# Design review: a nanobody against a stress-response A/B barrel domain-containing protein

Target, stress-response A/B barrel domain-containing protein: MQVTHIVLLQFNPDVTPMERQNIANKIKALREECLWPETSKPYIVSIKGGADVSVEGLQNGISHAFVFVFENIEHRDYFVKSDPAHLLLLQGVKSSLAKVQVVDFVDGEVA

Starting nanobody, numbered sequentially rather than by an antibody scheme: QVQLVESGGGLVQAGASLRLSCAASGSISTVKLQAMGWYRQAPGKQRELVAAIFVEVDFTNYADSVKGRFTISRDRAKNMVYLQMNSLKPEDTAVYYCNFYYIPGKKRSLSWGQGTQVTVSS

Structure prediction before any mutation:
Amino acid sequence: MQVTHIVLLQFNPDVTPMERQNIANKIKALREECLWPETSKPYIVSIKGGADVSVEGLQNGISHAFVFVFENIEHRDYFVKSDPAHLLLLQGVKSSLAKVQVVDFVDGEVA
Amino acid sequence: QVQLVESGGGLVQAGASLRLSCAASGSISTVKLQAMGWYRQAPGKQRELVAAIFVEVDFTNYADSVKGRFTISRDRAKNMVYLQMNSLKPEDTAVYYCNFYYIPGKKRSLSWGQGTQVTVSS
Repeated sequence: MQVTHIVLLQFNPDVTPMERQNIANKIKALREECLWPETSKPYIVSIKGGADVSVEGLQNGISHAFVFVFENIEHRDYFVKSDPAHLLLLQGVKSSLAKVQVVDFVDGEVA
Repeated sequence: QVQLVESGGGLVQAGASLRLSCAASGSISTVKLQAMGWYRQAPGKQRELVAAIFVEVDFTNYADSVKGRFTISRDRAKNMVYLQMNSLKPEDTAVYYCNFYYIPGKKRSLSWGQGTQVTVSS
């Protein structure tokens, strides 16, 4: 069962538009940089994301969203807990973020 | 390519210590190292991070389950990475793998050793 991993973030006020774009590019580059241990090949199905363009005023300070798709729970768990590319990125960007929210789901599983 | 060989595993009693060594060879001087680490895999489980050094940011990360008991270190001159494992518990039983994450050109690459078995009996 594929897992959808949603990351909602707000940058600190001092992070410039250029820095925001650079961080966004690094997040999307994880698609190619995160490698599965046994195959040494990319394992993330897709990454989509960008700046909020909603119009309802309900973003609650969130400025950017990124949506990851993993083939299964095992790939999602490795990404979160163990992937060196992901962990390196987190270490480099955490001081630039005022807010981070994460929600994961499997399509159709609502109970 | 970077080749890795682990050593130092064995069978020990709970509470004992072991020191794992990882010898790196090959194209080490021609690649951009990003991270070096120790991972472990118990039977029926996925490979998980134990400890890693992130080279450019000079940061060391530990899994919560080993924090305060295990220490990762490196010897740059000898191309060695070490894992000092103290106060070992039966739940530390696994095959331990050394890993380098690096850029040999434009793409990221991983190198893994063959693994060394650590068994902790109660």

All structures here were modelled, and the binding outcomes drawn from them are predictions rather than measurements.

## Round 1: F59->S

With F59->S in the binder's CDR2, predicted binding went up, and the mutation was kept. The phenylalanine had rested against target Q91. Serine hydrogen-bonded to that glutamine instead, and binder F54 gained contact with it too. A small polar side chain may have suited the glutamine's amide better than a bulky ring did.

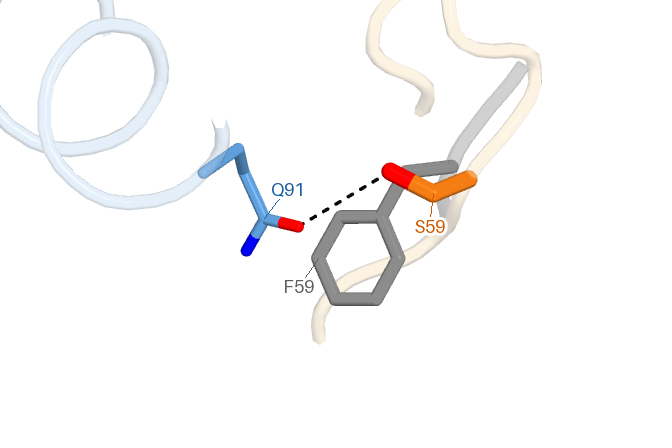
F59->S beside target Q91, with the old side chain in gray, the new one in orange and the target in blue. Each close-up shows one of several predicted models, with close polar atoms joined by dashes; some don't hold up in repeat predictions, and the text doesn't count them.

## Round 2: N61->S/S109->R

After N61->S/S109->R, the binder was predicted to bind more loosely, and both mutations were dropped. N61 in CDR2 had grazed target L87, and S109 in CDR3 had grazed target L35. Neither replacement kept a steady contact. Such faint contacts explained little, and the loss could not be assigned to either mutation.

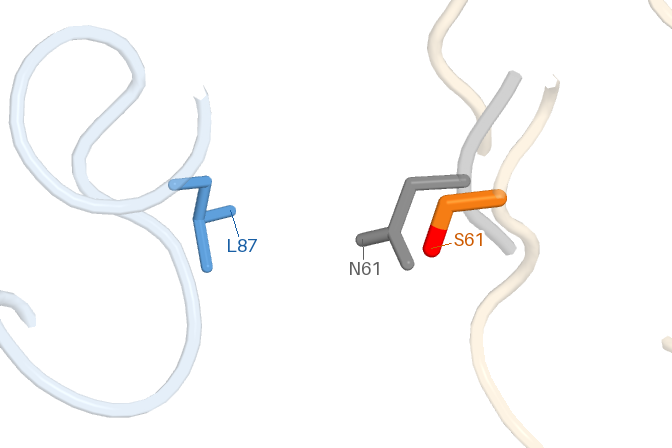
N61->S beside target L87.

## Round 3: F54->Y/S59->T/Y101->K

The F54->Y/S59->T/Y101->K variant's computed affinity sank far below that of the best design so far, and it was discarded. Binder F54 had lain against target L87, L88 and Q91, and binder S59 had hydrogen-bonded to that glutamine. Y101 in CDR3 had covered target P84 and A85 while bonding to the backbone of target E33.

The variant could not be placed reliably on the target, so its contacts were unknown. A charged lysine facing proline and alanine was a plausible liability, but it was not tested alone.

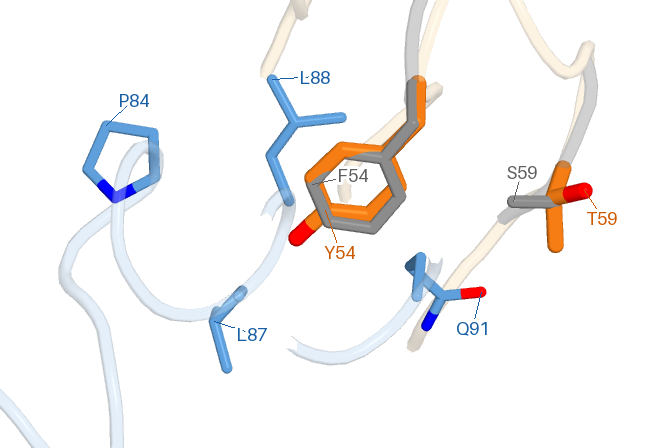
F54->Y and S59->T, laid onto the earlier design's pose, with target P84, L87, L88 and Q91.

## Round 4: L110->Q

The modelled interface after L110->Q was more stable, and this CDR3 mutation was carried forward. Leucine had only leaned on target L35. Glutamine kept that contact and added hydrogen bonds to the backbone of target W36 and to target S40. The gain probably came from an amide that could pair with the polar groups of this target loop, as leucine could not.

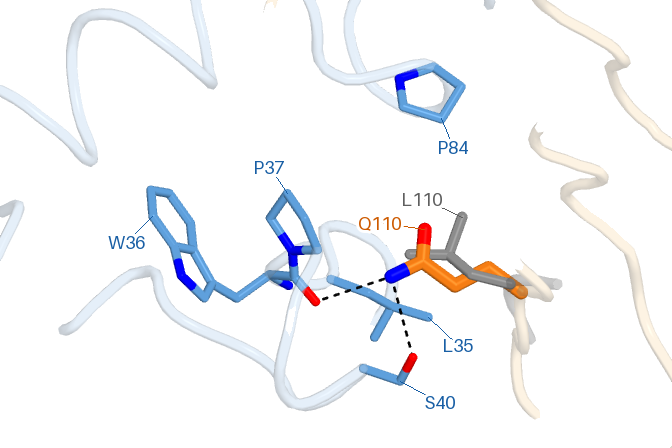
L110->Q with target L35, W36, P37, S40 and P84.

## Round 5: S59->P

For the binder carrying S59->P, predicted association was on par with the best design so far, so serine stayed. In this comparison serine only brushed target Q91, as did proline, while binder V57 gained contact with that glutamine. Proline has no side-chain hydrogen bond to offer, which suggested that the earlier gain at position 59 owed more to removing the ring than to adding a bond.

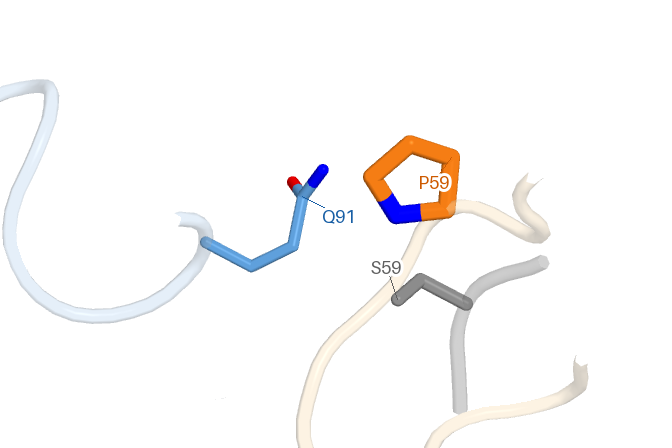
S59->P beside target Q91.

## Round 6: A35->L/V57->D

Predicted binding rose with A35->L/V57->D, and both mutations were kept. In CDR1, alanine had scarcely reached target P84, whereas leucine nestled against target P84 and L87. In CDR2, valine had made no lasting contact, and aspartate only skimmed target Q91.

Elsewhere, binder Q41 gained a hydrogen bond to target E38, and binder Y101 reached target L88 but lost its bond to target E33. Binder Q110 let go of target L35 and W36. Fuller coverage of the nonpolar helix face was a likely reason for the gain, though neither mutation was isolated.

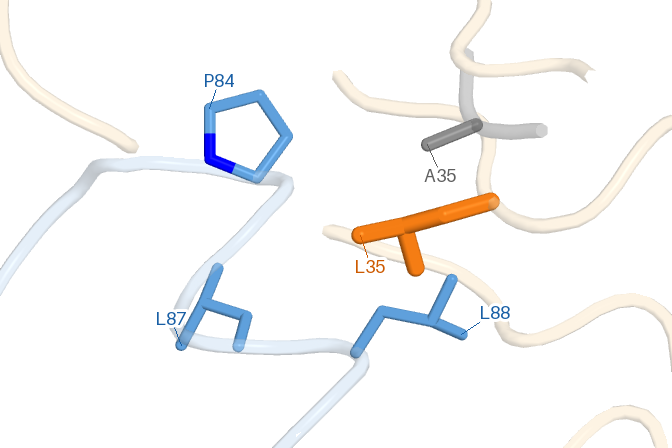
A35->L with target P84, L87 and L88.

## Round 7: Q34->L/S59->D/P104->L

After Q34->L/S59->D/P104->L, the binder was expected to bind tighter, and all three mutations were carried forward. At CDR1 position 34, leucine lay against target L88 as glutamine had, arguably a better nonpolar match. Aspartate at 59 hydrogen-bonded to target Q91, as serine did in this comparison. CDR3 position 104 had no steady contact before or after.

Binder L35 extended to target L88, binder Q46 settled against target Y78, and binder Y101 regained its bond to target E33. The bond from binder Q41 to target E38 disappeared. No single mutation could be credited.

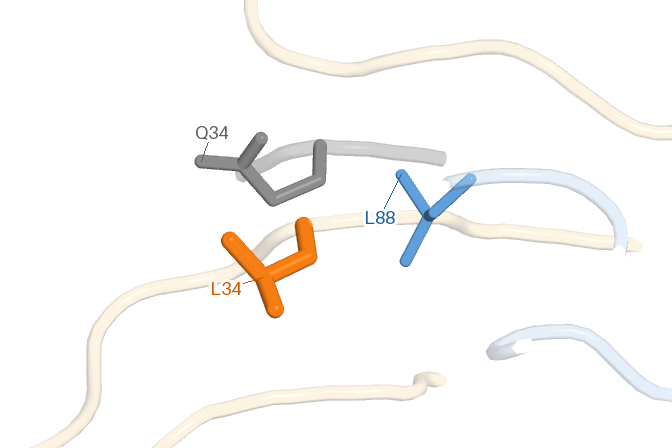
Q34->L beside target L88.

## Round 8: L34->M

The L34->M variant's predicted affinity stayed level with the best design so far, and leucine was retained. Both side chains sat against target L88, which apparently accepted either a branched or a flexible nonpolar partner.

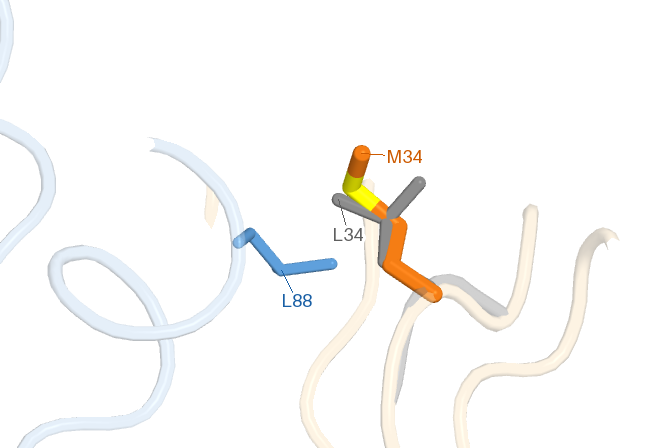
L34->M beside target L88.

## Round 9: Y101->P

The interface after Y101->P was computed to be less stable, so tyrosine stayed. Proline still touched target L88 but gave up target P84 and A85 and the bond to the target E33 backbone. Binder Q110 also lost its hold on target L35, W36 and S40.

A new hydrogen bond from binder Q41 to target E38 and a salt bridge from binder D59 to target K94 evidently did not compensate. Tyrosine's ring and hydroxyl seemed to span a distance that proline could not.

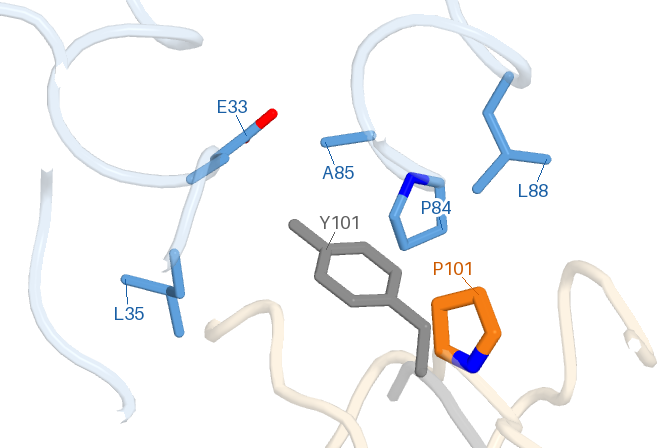
Y101->P with target E33, L35, P84, A85 and L88.

## Round 10: F54->L

For the binder carrying F54->L, modelled association was about equal to the best design so far, and phenylalanine remained. Leucine met target L87, L88 and Q91 just as the ring had, suggesting that this CDR2 position did not need an aromatic side chain.

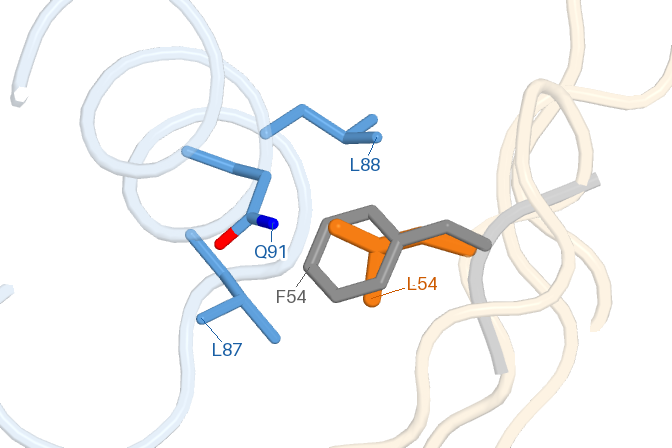
F54->L with target L87, L88 and Q91.

## Round 11: L35->F/A52->V/F54->D

With L35->F/A52->V/F54->D, predicted binding fell sharply, and the set was rejected. Phenylalanine at binder position 35 kept target P84 and L88 but traded L87 for A85. In CDR2, A52 had grazed target L87, whereas valine pressed on target P84 and L88. Aspartate at 54 lost the ring's contacts, apart from a faint touch on target L88.

Binder L34 left target L88, and framework Y39 lost both its packing and its hydrogen bond at target S82. New bonds from binder T60 and N61 to target Q91 appeared, as did contact between binder Y101 and target L35. Crowding at 35 and 52, perhaps together with a charge near the target's leucines, may have shifted the binder.

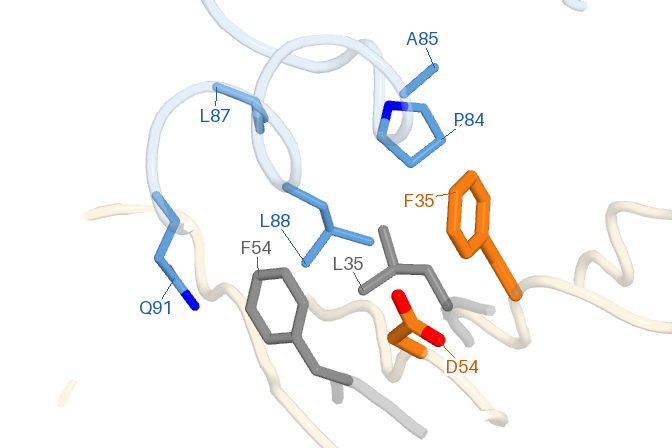
L35->F and F54->D with target P84, A85, L87, L88 and Q91.

## Round 12: D57->H

After D57->H, the binder was predicted to bind much as before, and aspartate stayed. Histidine lost the marginal contact with target Q91, and binder L35 slipped off target L87. Neither change appeared to matter much.

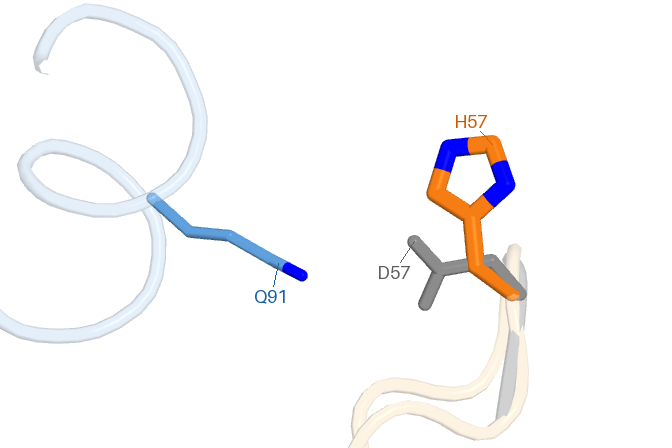
D57->H beside target Q91.

## Round 13: F54->N

The F54->N variant's expected affinity stayed level with the best design so far, and it was not adopted. Asparagine replaced the ring's packing against target L87, L88 and Q91 with a hydrogen bond to that glutamine, and binder Y39 gained contact with target Y78. These gains may have offset the lost packing.

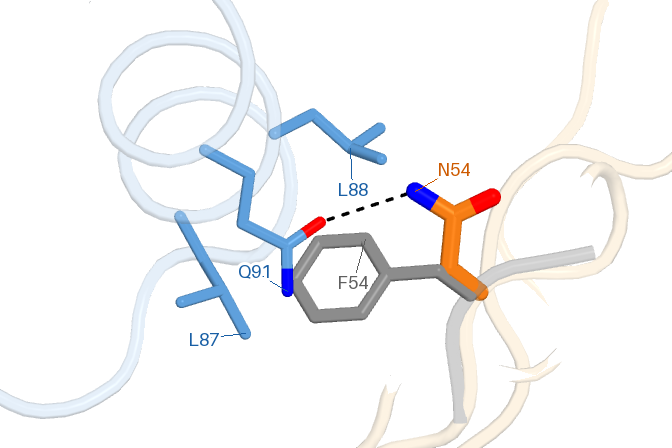
F54->N with target L87, L88 and Q91.

## Round 14: L35->W/F54->S

The modelled interface after L35->W/F54->S was about as stable as before, and neither mutation was kept. Tryptophan covered target P84, L87 and L88 as leucine had, while serine exchanged the phenylalanine's packing for a hydrogen bond to target Q91. Binder L34 lost target L88. In the framework, Y39 met target Y78, Q46 met target E74, and R47 formed a salt bridge with target E38.

That tryptophan fitted argued against bulk at binder position 35 as the sole cause of the loss in round 11.

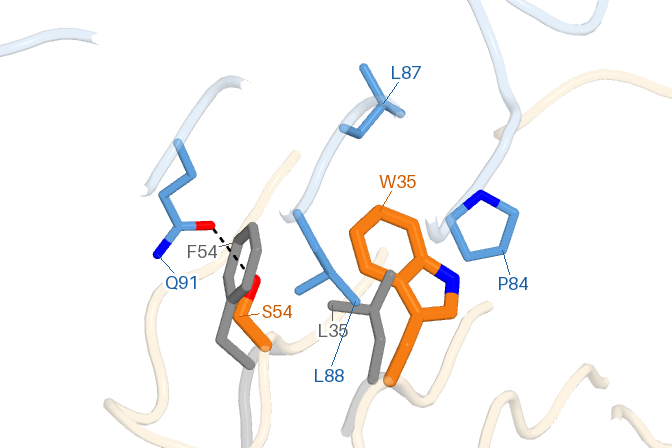
L35->W and F54->S with target P84, L87, L88 and Q91.

## Round 15: F54->E

For the binder carrying F54->E, computed association was on par with the best design so far, so phenylalanine stayed. Glutamate kept contact with target L88 and Q91 but not L87, and binder R47 came away from target P37. Negative charge was therefore tolerated here, possibly because glutamate's methylene groups could still pack.

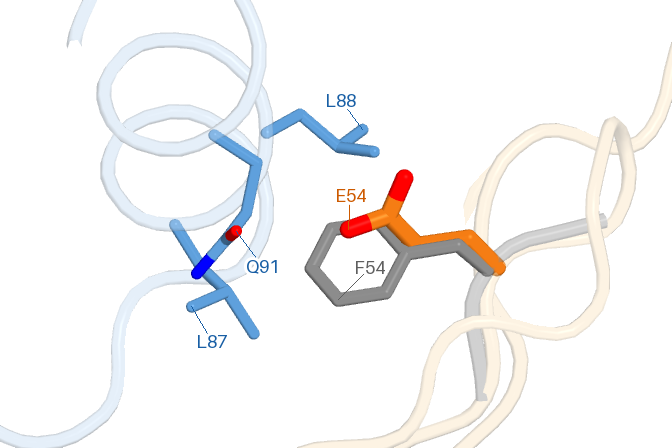
F54->E with target L87, L88 and Q91.

## Round 16: D57->S

Predicted binding stayed put with D57->S, and aspartate was retained. Both residues only brushed target Q91. Together with the histidine result, this suggested that the charge at 57 contributed little.

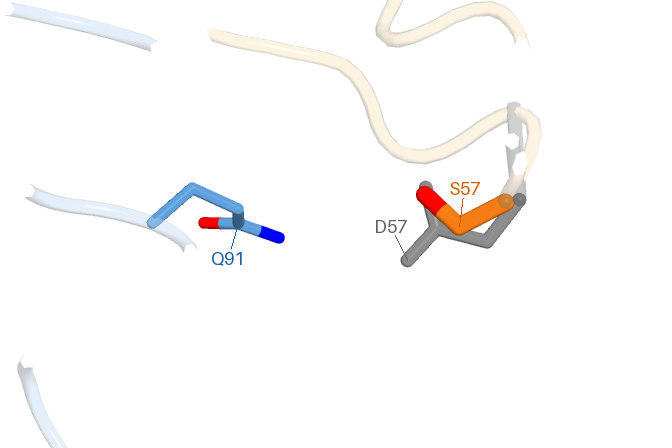
D57->S beside target Q91.

## Round 17: Y101->V

After Y101->V, the binder was expected to bind more loosely, and the mutation was dropped. Valine held target P84 but lost target A85, L88 and the E33 backbone bond. As with proline, binder Q110 released target L35, W36 and S40, while binder Q41 and D59 picked up target E38 and K94, respectively. Binder Y39 also reached target P84. The repeated pattern suggested that tyrosine both made its own contacts and helped hold CDR3 against the target loop.

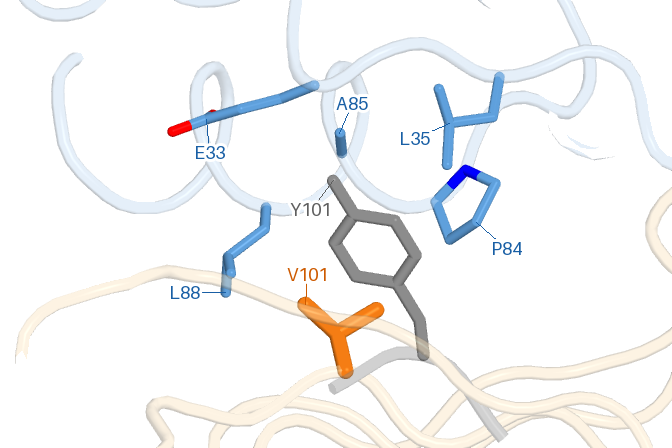
Y101->V with target E33, L35, P84, A85 and L88.

## The final design and what the target wants

The best design overall came from round 7 and was predicted to bind far better than the start. It carried Q34->L/A35->L/V57->D/F59->D/P104->L/L110->Q, and its interface was modelled with confidence.

Final sequence: QVQLVESGGGLVQAGASLRLSCAASGSISTVKLLLMGWYRQAPGKQRELVAAIFVEDDDTNYADSVKGRFTISRDRAKNMVYLQMNSLKPEDTAVYYCNFYYILGKKRSQSWGQGTQVTVSS

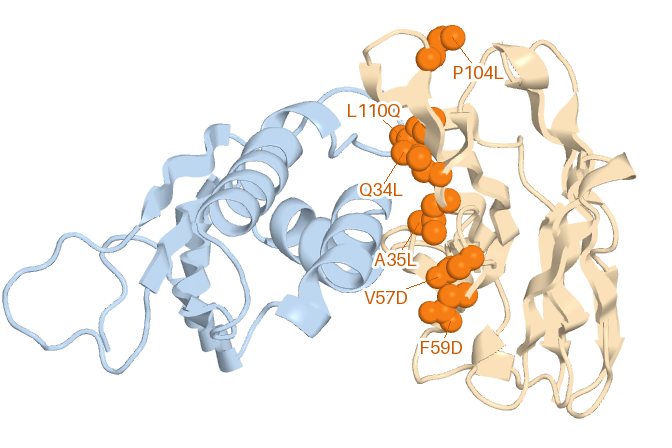
The final complex, with the target in pale blue, the binder in pale orange and side chains that differ from the start as orange spheres.

The predictions favored tyrosine at binder position 101, linking target P84, A85 and L88 to the target E33 backbone, and glutamine at 110, hydrogen-bonding to target W36 and S40. They also favored nonpolar side chains at binder 34 and 35 against the target's P84, L87 and L88 patch, although those arrived alongside other mutations.

Several supporting residues were never mutated. Binder Y39 and L49 held target S82, binder Q46 held target E74 and Y78, binder R47 and W112 met target P37, and binder R108 formed a salt bridge with target E33.

The binder positions near target Q91 were more forgiving. Position 54 accepted leucine, asparagine or glutamate, 57 accepted histidine or serine, and 59 did well with small side chains. The predictions argued against phenylalanine at 59, against pairing N61->S with S109->R, and against enlarging 35 and 52 together with aspartate at 54. Most consistently they favored keeping binder Y101, since every variant that replaced it was predicted to bind more weakly.